Nanobody edits against a DUF2493 domain-containing protein

The target was a DUF2493 domain-containing protein from a marine sediment metagenome.

Target sequence: MKVGFTGTRQGMTDVQCARLELALKELGATEFHHGDCIGADFQAALIVQGMEGIKIVCHPPENPKFRANVPLRPGDTIFPTRHYIERNHDIVDACEHLLVAPLYNAETQRSGTWATYRYAVSRKLPITIIKR

Starting nanobody, numbered sequentially along the chain: QVQLVESGGGLVQAGGSLRLSCAASGSIGSFNVMGWYRQAPGKERELVAAIFSGGSAVYADSVKGRFTISRDNAKNTVYLQMNSLKPEDTAVYYCNFVSWNVDGGDPGNYNYWGKGTPVTVSS

In silico complex, binder last:
Amino acid sequence: MKVGFTGTRQGMTDVQCARLELALKELGATEFHHGDCIGADFQAALIVQGMEGIKIVCHPPENPKFRANVPLRPGDTIFPTRHYIERNHDIVDACEHLLVAPLYNAETQRSGTWATYRYAVSRKLPITIIKR
Amino acid sequence: QVQLVESGGGLVQAGGSLRLSCAASGSIGSFNVMGWYRQAPGKERELVAAIFSGGSAVYADSVKGRFTISRDNAKNTVYLQMNSLKPEDTAVYYCNFVSWNVDGGDPGNYNYWGKGTPVTVSS
Repeated sequence: MKVGFTGTRQGMTDVQCARLELALKELGATEFHHGDCIGADFQAALIVQGMEGIKIVCHPPENPKFRANVPLRPGDTIFPTRHYIERNHDIVDACEHLLVAPLYNAETQRSGTWATYRYAVSRKLPITIIKR
Repeated sequence: QVQLVESGGGLVQAGGSLRLSCAASGSIGSFNVMGWYRQAPGKERELVAAIFSGGSAVYADSVKGRFTISRDNAKNTVYLQMNSLKPEDTAVYYCNFVSWNVDGGDPGNYNYWGKGTPVTVSS
């Protein structure tokens, strides 16, 4: 299963990290798509590198200040940089399921994580929220 | 700014043990991740282990069960206990420290690398 991820620059809690790993196993993930951003994307990429049989696909942002730059393994891929909104849409459009690790369990208007969630809802993509 | 001081590398016979340490000093952010990477000659730098601020750890499959990462938050120091060492563990080991303040708008320089400490495991 191709699984996309969105999370915040504040990062995930230990509980969210454990729930992310469990969700990837339960979904039978074979690809993991993330935005190569500092915070939750960085943590999630490291967690996936500790798991077997999951290819990482990196969708980096144009702004290098927020780019995590996790060293890639052989077989992992990286796309060209794109504008933040378009990059988040590409993650949703490339995947069969979206994992969302929010800063707050309730949806907010000024959250890039929740904006990606709303786009996925509009595309009728299955979604799991990795609660805090 | 963060400065990293690595120690503990060297020459050891197969089956032996080493303990690497890396002390971070300076402006340490509320979000931080400490880790170890390694690079053997002719190979890409690869993750060995990382530890999150809450204590959750990640290991490369090749080192699971042999290596243990730990941290002392009071000293801002990360350790890598390497047991049952094999010749294929021979590499330069680099401390990695990722740190920023989550309340800040601009993360600044958030990704720090040590100078590397050589580890040689002989047959």

All structures and binding effects described here, however plausible, were computed and not measured.

The first mutant was V58S+Y110R. Binder V58, in CDR2, lay against L46 and I47 on a target helix, while Y110, in CDR3, touched target I38 and hydrogen-bonded to the R67 backbone. One would have expected this mutant to bind far more weakly than the starting design. The pose shifted, S58 only grazed the helix, and R110 found no lasting partner. Lost hydrophobic contact was a likely cause, though neither edit was tested alone.

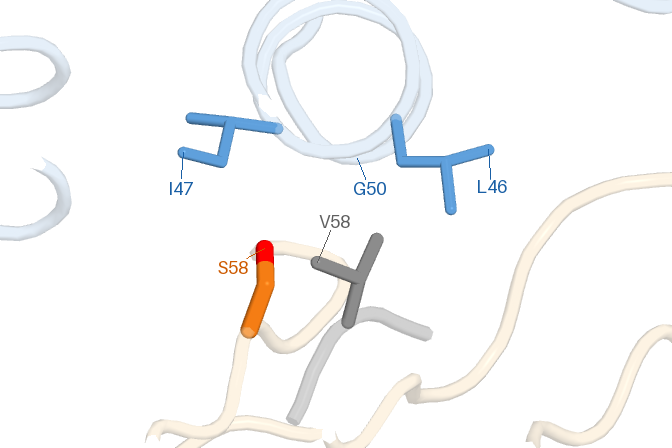
V58S beside target L46, I47 and G50, with the old side chain gray, the new one orange and target residues blue. Dashes in these pictures mark polar contacts in a single prediction; some don't hold up in repeat predictions, and the text doesn't count them.

V58P replaced the same valine over target L46 and I47. It was predicted to enhance affinity, and became the incumbent, the best design so far and the base for further edits. Proline touched the same residues, so the contacts did not explain the gain. Perhaps the β-branched valine had fitted this spot less comfortably.

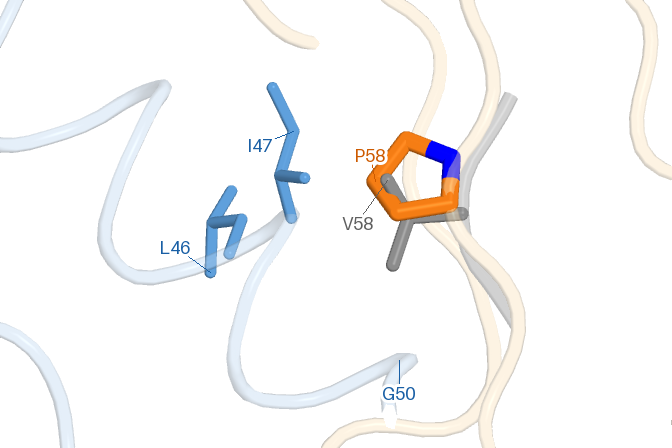
V58P beside target L46, I47 and G50.

G54N+S56Y changed two small CDR2 residues: G54 had brushed target D14, and S56 had hydrogen-bonded to it. With these edits the binder was expected to bind more tightly, and both were carried forward. N54 bonded to the target M12 backbone and touched T13 and D14. Y56 lay across target D14, C17, A18 and I47 and hydrogen-bonded to E21, which also gained a salt bridge from binder K64. The tyrosine plausibly covered helical surface that serine could not reach, although this mutant alone could not divide the credit.

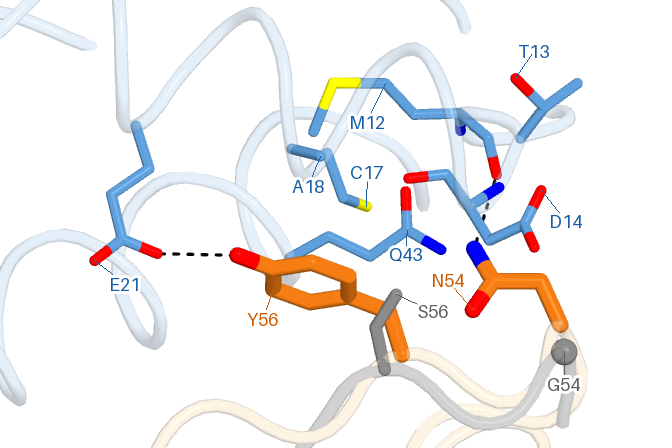
G54N+S56Y with target M12, T13, D14, C17, A18, E21 and Q43.

P58A removed the proline ring resting on target L46 and I47. The modelled interaction roughly matched that of the incumbent, and proline stayed. A58 kept only the contact with I47, suggesting that touching L46 from this position was dispensable.

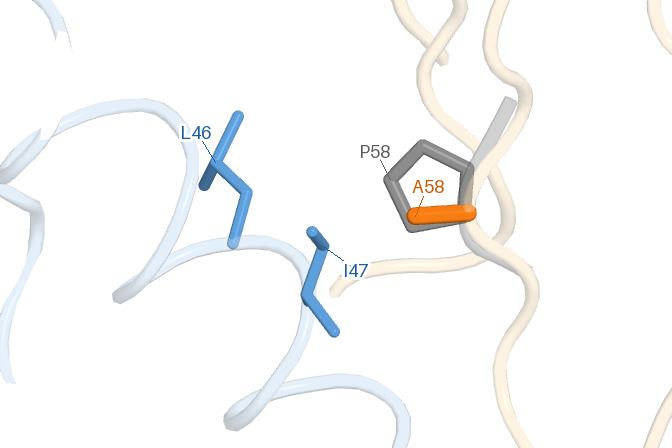
P58A beside target L46 and I47.

F52D+P58V restored valine over target L46 and I47 and replaced a CDR2 phenylalanine nestled among target C17, Q43, L46 and I47. Predicted binding after these edits was greatly reduced. D52 lost the ring's contacts and put a negative charge near target D14, V58 held only I47, and binder N54 came away from the target. Exchanging hydrophobic packing for charge repulsion probably did much of the harm, though the valine may have contributed.

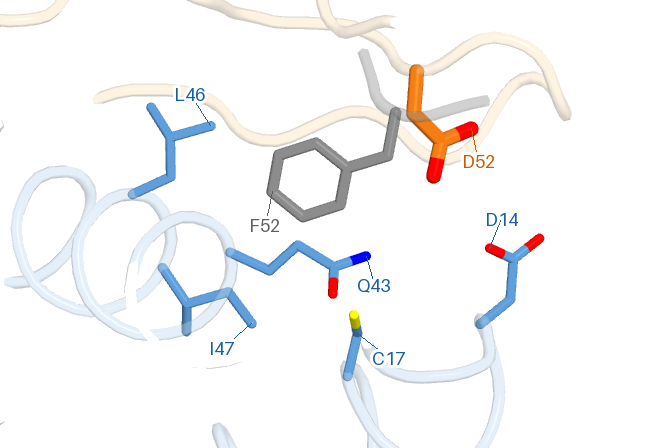
F52D among target D14, C17, Q43, L46 and I47.

V98M lengthened a CDR3 side chain that touched target F42. Relative to the incumbent, it did not appreciably alter the computed association and was not kept. Methionine retained F42 and also reached target A68, but the added reach apparently brought no net benefit.

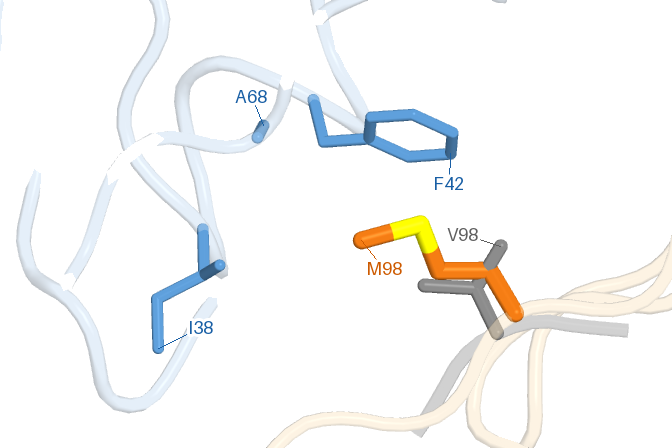
V98M near target I38, F42 and A68.

P58F+P107E replaced two prolines, one on target L46 and I47 and the other, in CDR3, on target K65 and F66. One would have expected this mutant to bind about as tightly as the incumbent, which was retained. F58 kept both helix contacts, while E107 had no stable partner. Unless the edits offset each other, position 58 had room for a ring and the P107 contacts mattered little.

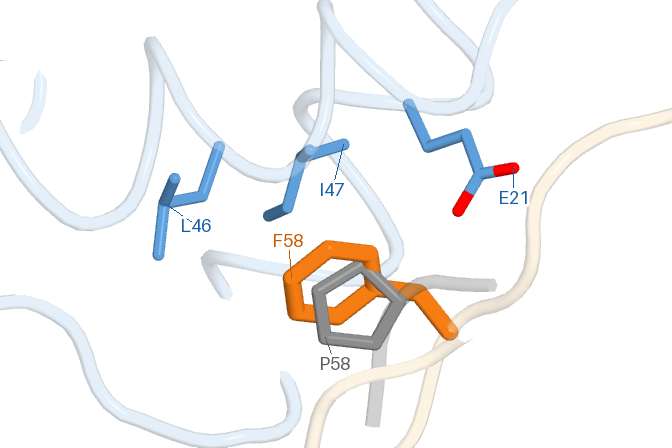
P58F near target E21, L46 and I47.

P58Y+N109V again replaced the proline on target L46 and I47, along with a CDR3 asparagine that touched target I38 and bonded to the K65 and R67 backbone. The pair was predicted to reduce affinity sharply. Y58 kept only I47, and V109 touched only target A68. Valine's side chain could not make the lost hydrogen bonds and may have offered too little packing in exchange, but the tyrosine could also have been responsible.

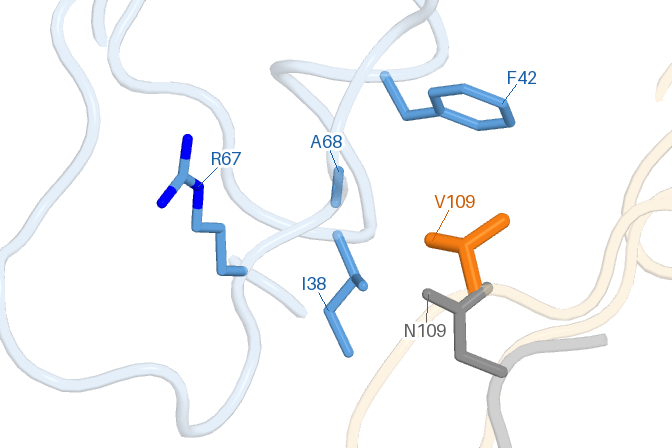
N109V with target I38, F42, R67 and A68, the old binder superimposed on the new pose.

N54F+Y56I replaced the asparagine on target M12, T13 and D14 and the tyrosine spanning target D14, C17, A18, E21 and I47. With these edits the binder was expected to bind far less tightly. F54 touched target T13, D14 and C17 without the backbone hydrogen bond, I56 reached only D14, and binder K64 lost its salt bridge to E21. Losing the tyrosine's broad coverage was a plausible cause, possibly compounded by bulk at position 54.

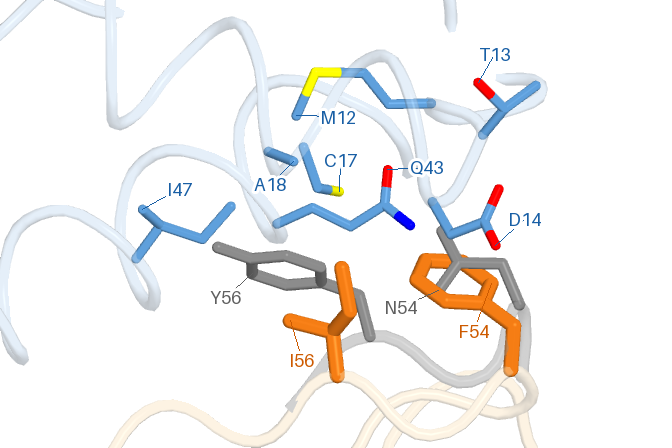
N54F+Y56I with target M12, T13, D14, C17, A18, Q43 and I47.

Y56A+N109P removed that same tyrosine from the target helices, together with the asparagine bonded to the target K65 and R67 backbone. The modelled interaction was much weaker than the incumbent's. In a shifted pose, A56 touched only target C17 and P109 only I38. Both sites had given up hydrogen bonds without gaining packing, which probably loosened CDR2 and CDR3 together.

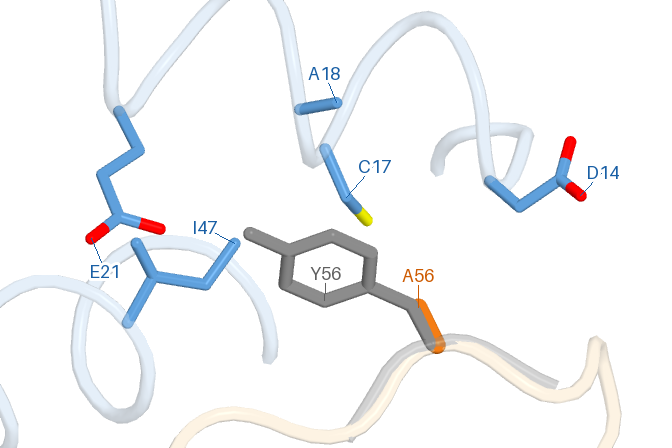
Y56A with target D14, C17, A18, E21 and I47.

N54R changed only the asparagine that bonded to the target M12 backbone and lay against T13 and D14. Predicted binding after this edit was reduced. Arginine kept the hydrogen bond but lost the packing, and formed no salt bridge with D14. Its long, charged side chain may have been hard to accommodate, even with an acid nearby.

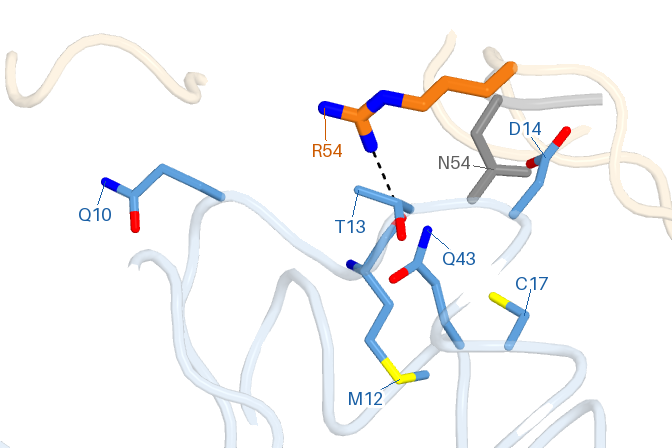
N54R with target Q10, M12, T13, D14, C17 and Q43.

F52T+P58L altered two residues that shared target L46 and I47, with F52 also touching C17 and Q43. Relative to the incumbent, the pair greatly weakened the computed association. The binder could not be placed reliably, so no new contacts could be read. Threonine was probably too small to stand in for the ring, although the leucine's part was unknown.

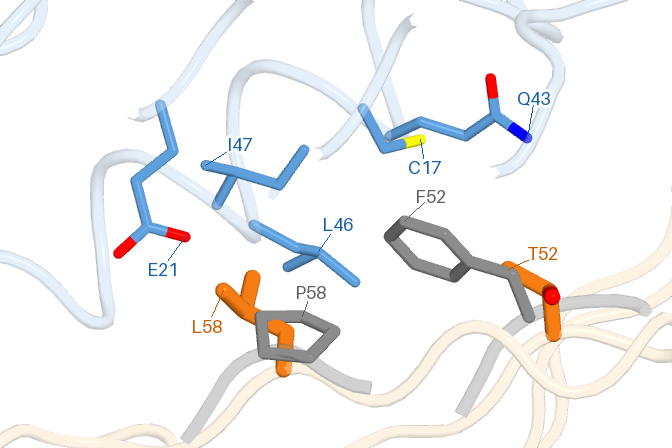
F52T+P58L superimposed on the earlier design's pose, with target C17, E21, Q43, L46 and I47.

F52G+Y56F removed the ring among target C17, Q43, L46 and I47, and the hydroxyl of the tyrosine that bonded to target E21. One would have expected this mutant to bind far more weakly than the incumbent. Again no trustworthy pose emerged. Every mutant lacking F52 had fared badly, pointing to that ring as an anchor, though each carried a second edit.

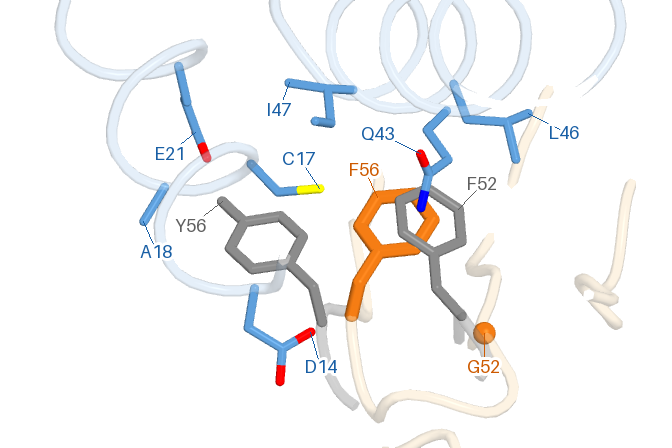
F52G+Y56F with target D14, C17, A18, E21, Q43, L46 and I47.

N54G returned the asparagine on target M12, T13 and D14 to the original glycine. The edit was predicted to be roughly neutral for affinity, and N54 stayed. Glycine scarcely reached target D14, while the backbone of binder Y56 gained a hydrogen bond to it. Since the asparagine could go at little cost, the earlier gain from G54N+S56Y appeared to belong mainly to S56Y.

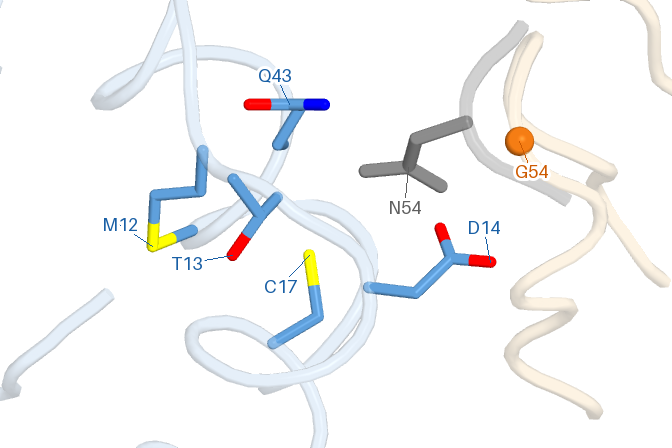
N54G with target M12, T13, D14, C17 and Q43.

A50G took away a CDR2 methyl group that only skimmed target L46. With it the binder was expected to bind about as tightly, and the edit was not kept. G50 made no persistent contact, and so marginal a touch had presumably contributed little.

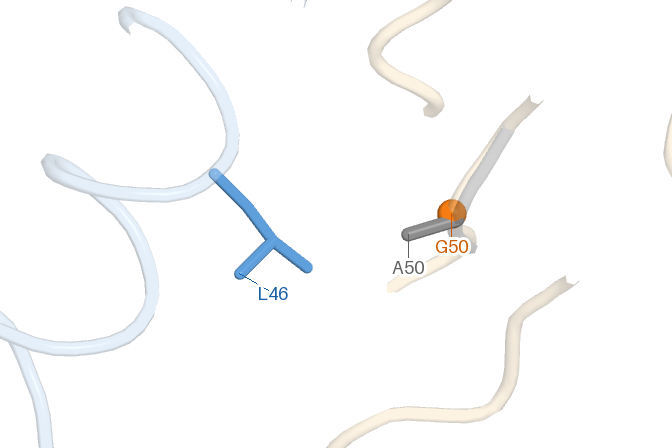
A50G beside target L46.

N54V put a small hydrophobic residue in place of the asparagine on target M12, T13 and D14. The modelled interaction was on a par with the incumbent's, so N54 again remained. Valine touched T13 and D14 without bonding to M12, further evidence that this hydrogen bond was optional.

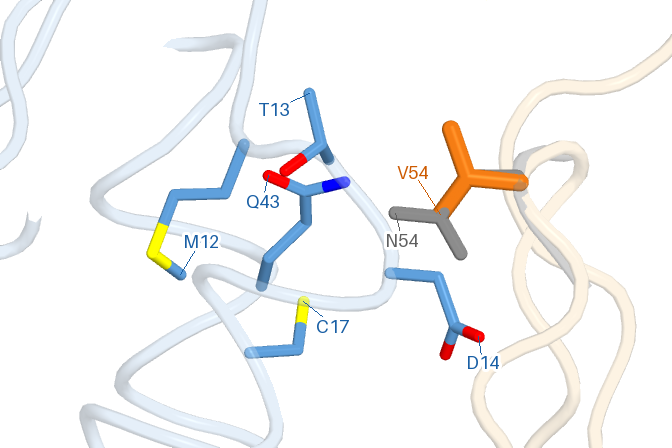
N54V with target M12, T13, D14, C17 and Q43.

N109L+N111Y replaced two CDR3 asparagines. N109 had touched target I38 and bonded to the K65 and R67 backbone, while N111 had hardly reached target A68. Relative to the incumbent, the pair strengthened the predicted association and was adopted. L109 settled against target I38, F42 and A68, and Y111 met F42 and P71 while hydrogen-bonding to the A68 and N69 backbone. Binder G105 also gained a backbone bond to target K65. Fuller coverage of the hydrophobic patch around F42 probably outweighed the lost asparagine bonds, but neither edit could be credited alone.

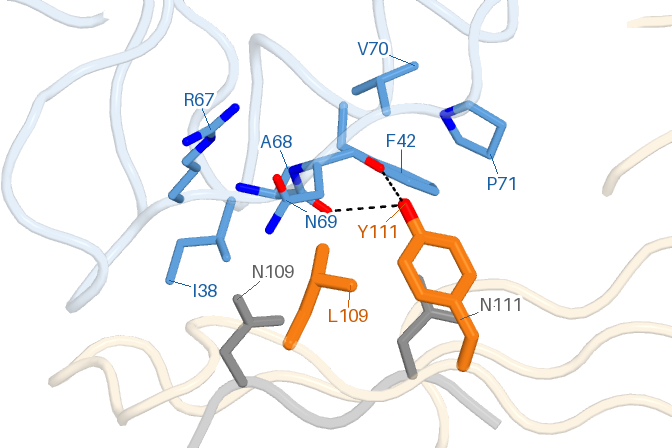
N109L+N111Y with target I38, F42, R67, A68, N69, V70 and P71.

The best design overall carried G54N+S56Y+V58P+N109L+N111Y. It was predicted to bind far better than the start, with a confidently modelled interface.

Final sequence: QVQLVESGGGLVQAGGSLRLSCAASGSIGSFNVMGWYRQAPGKERELVAAIFSNGYAPYADSVKGRFTISRDNAKNTVYLQMNSLKPEDTAVYYCNFVSWNVDGGDPGLYYYWGKGTPVTVSS

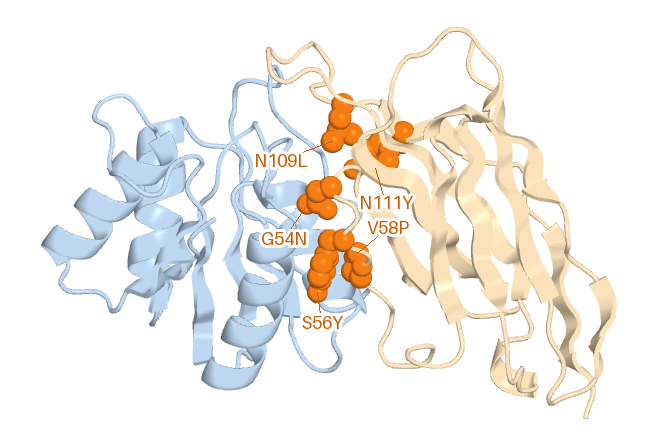
The whole final complex, with the target pale blue, the binder pale orange and side chains that differ from the start as orange spheres.

The predictions favored a binder that covered two largely hydrophobic areas of the target and made hydrogen bonds at their edges. In CDR2, that meant phenylalanine at 52 against target C17, Q43, L46 and I47, and tyrosine at 56, spanning the helices to reach E21. Proline was preferred to valine at binder position 58, with alanine doing about as well as proline, and position 54 accepted glycine, valine or asparagine. In CDR3, the favored pair was leucine at 109 and tyrosine at 111, joining binder V98 and W100 around target F42. The predictions argued against arginine at 54 and, on the evidence of paired edits, against small or acidic residues at 52, nonaromatic residues at 56, and giving up the hydrogen bonds from 109 or 110 to the target backbone without gaining broader packing in return.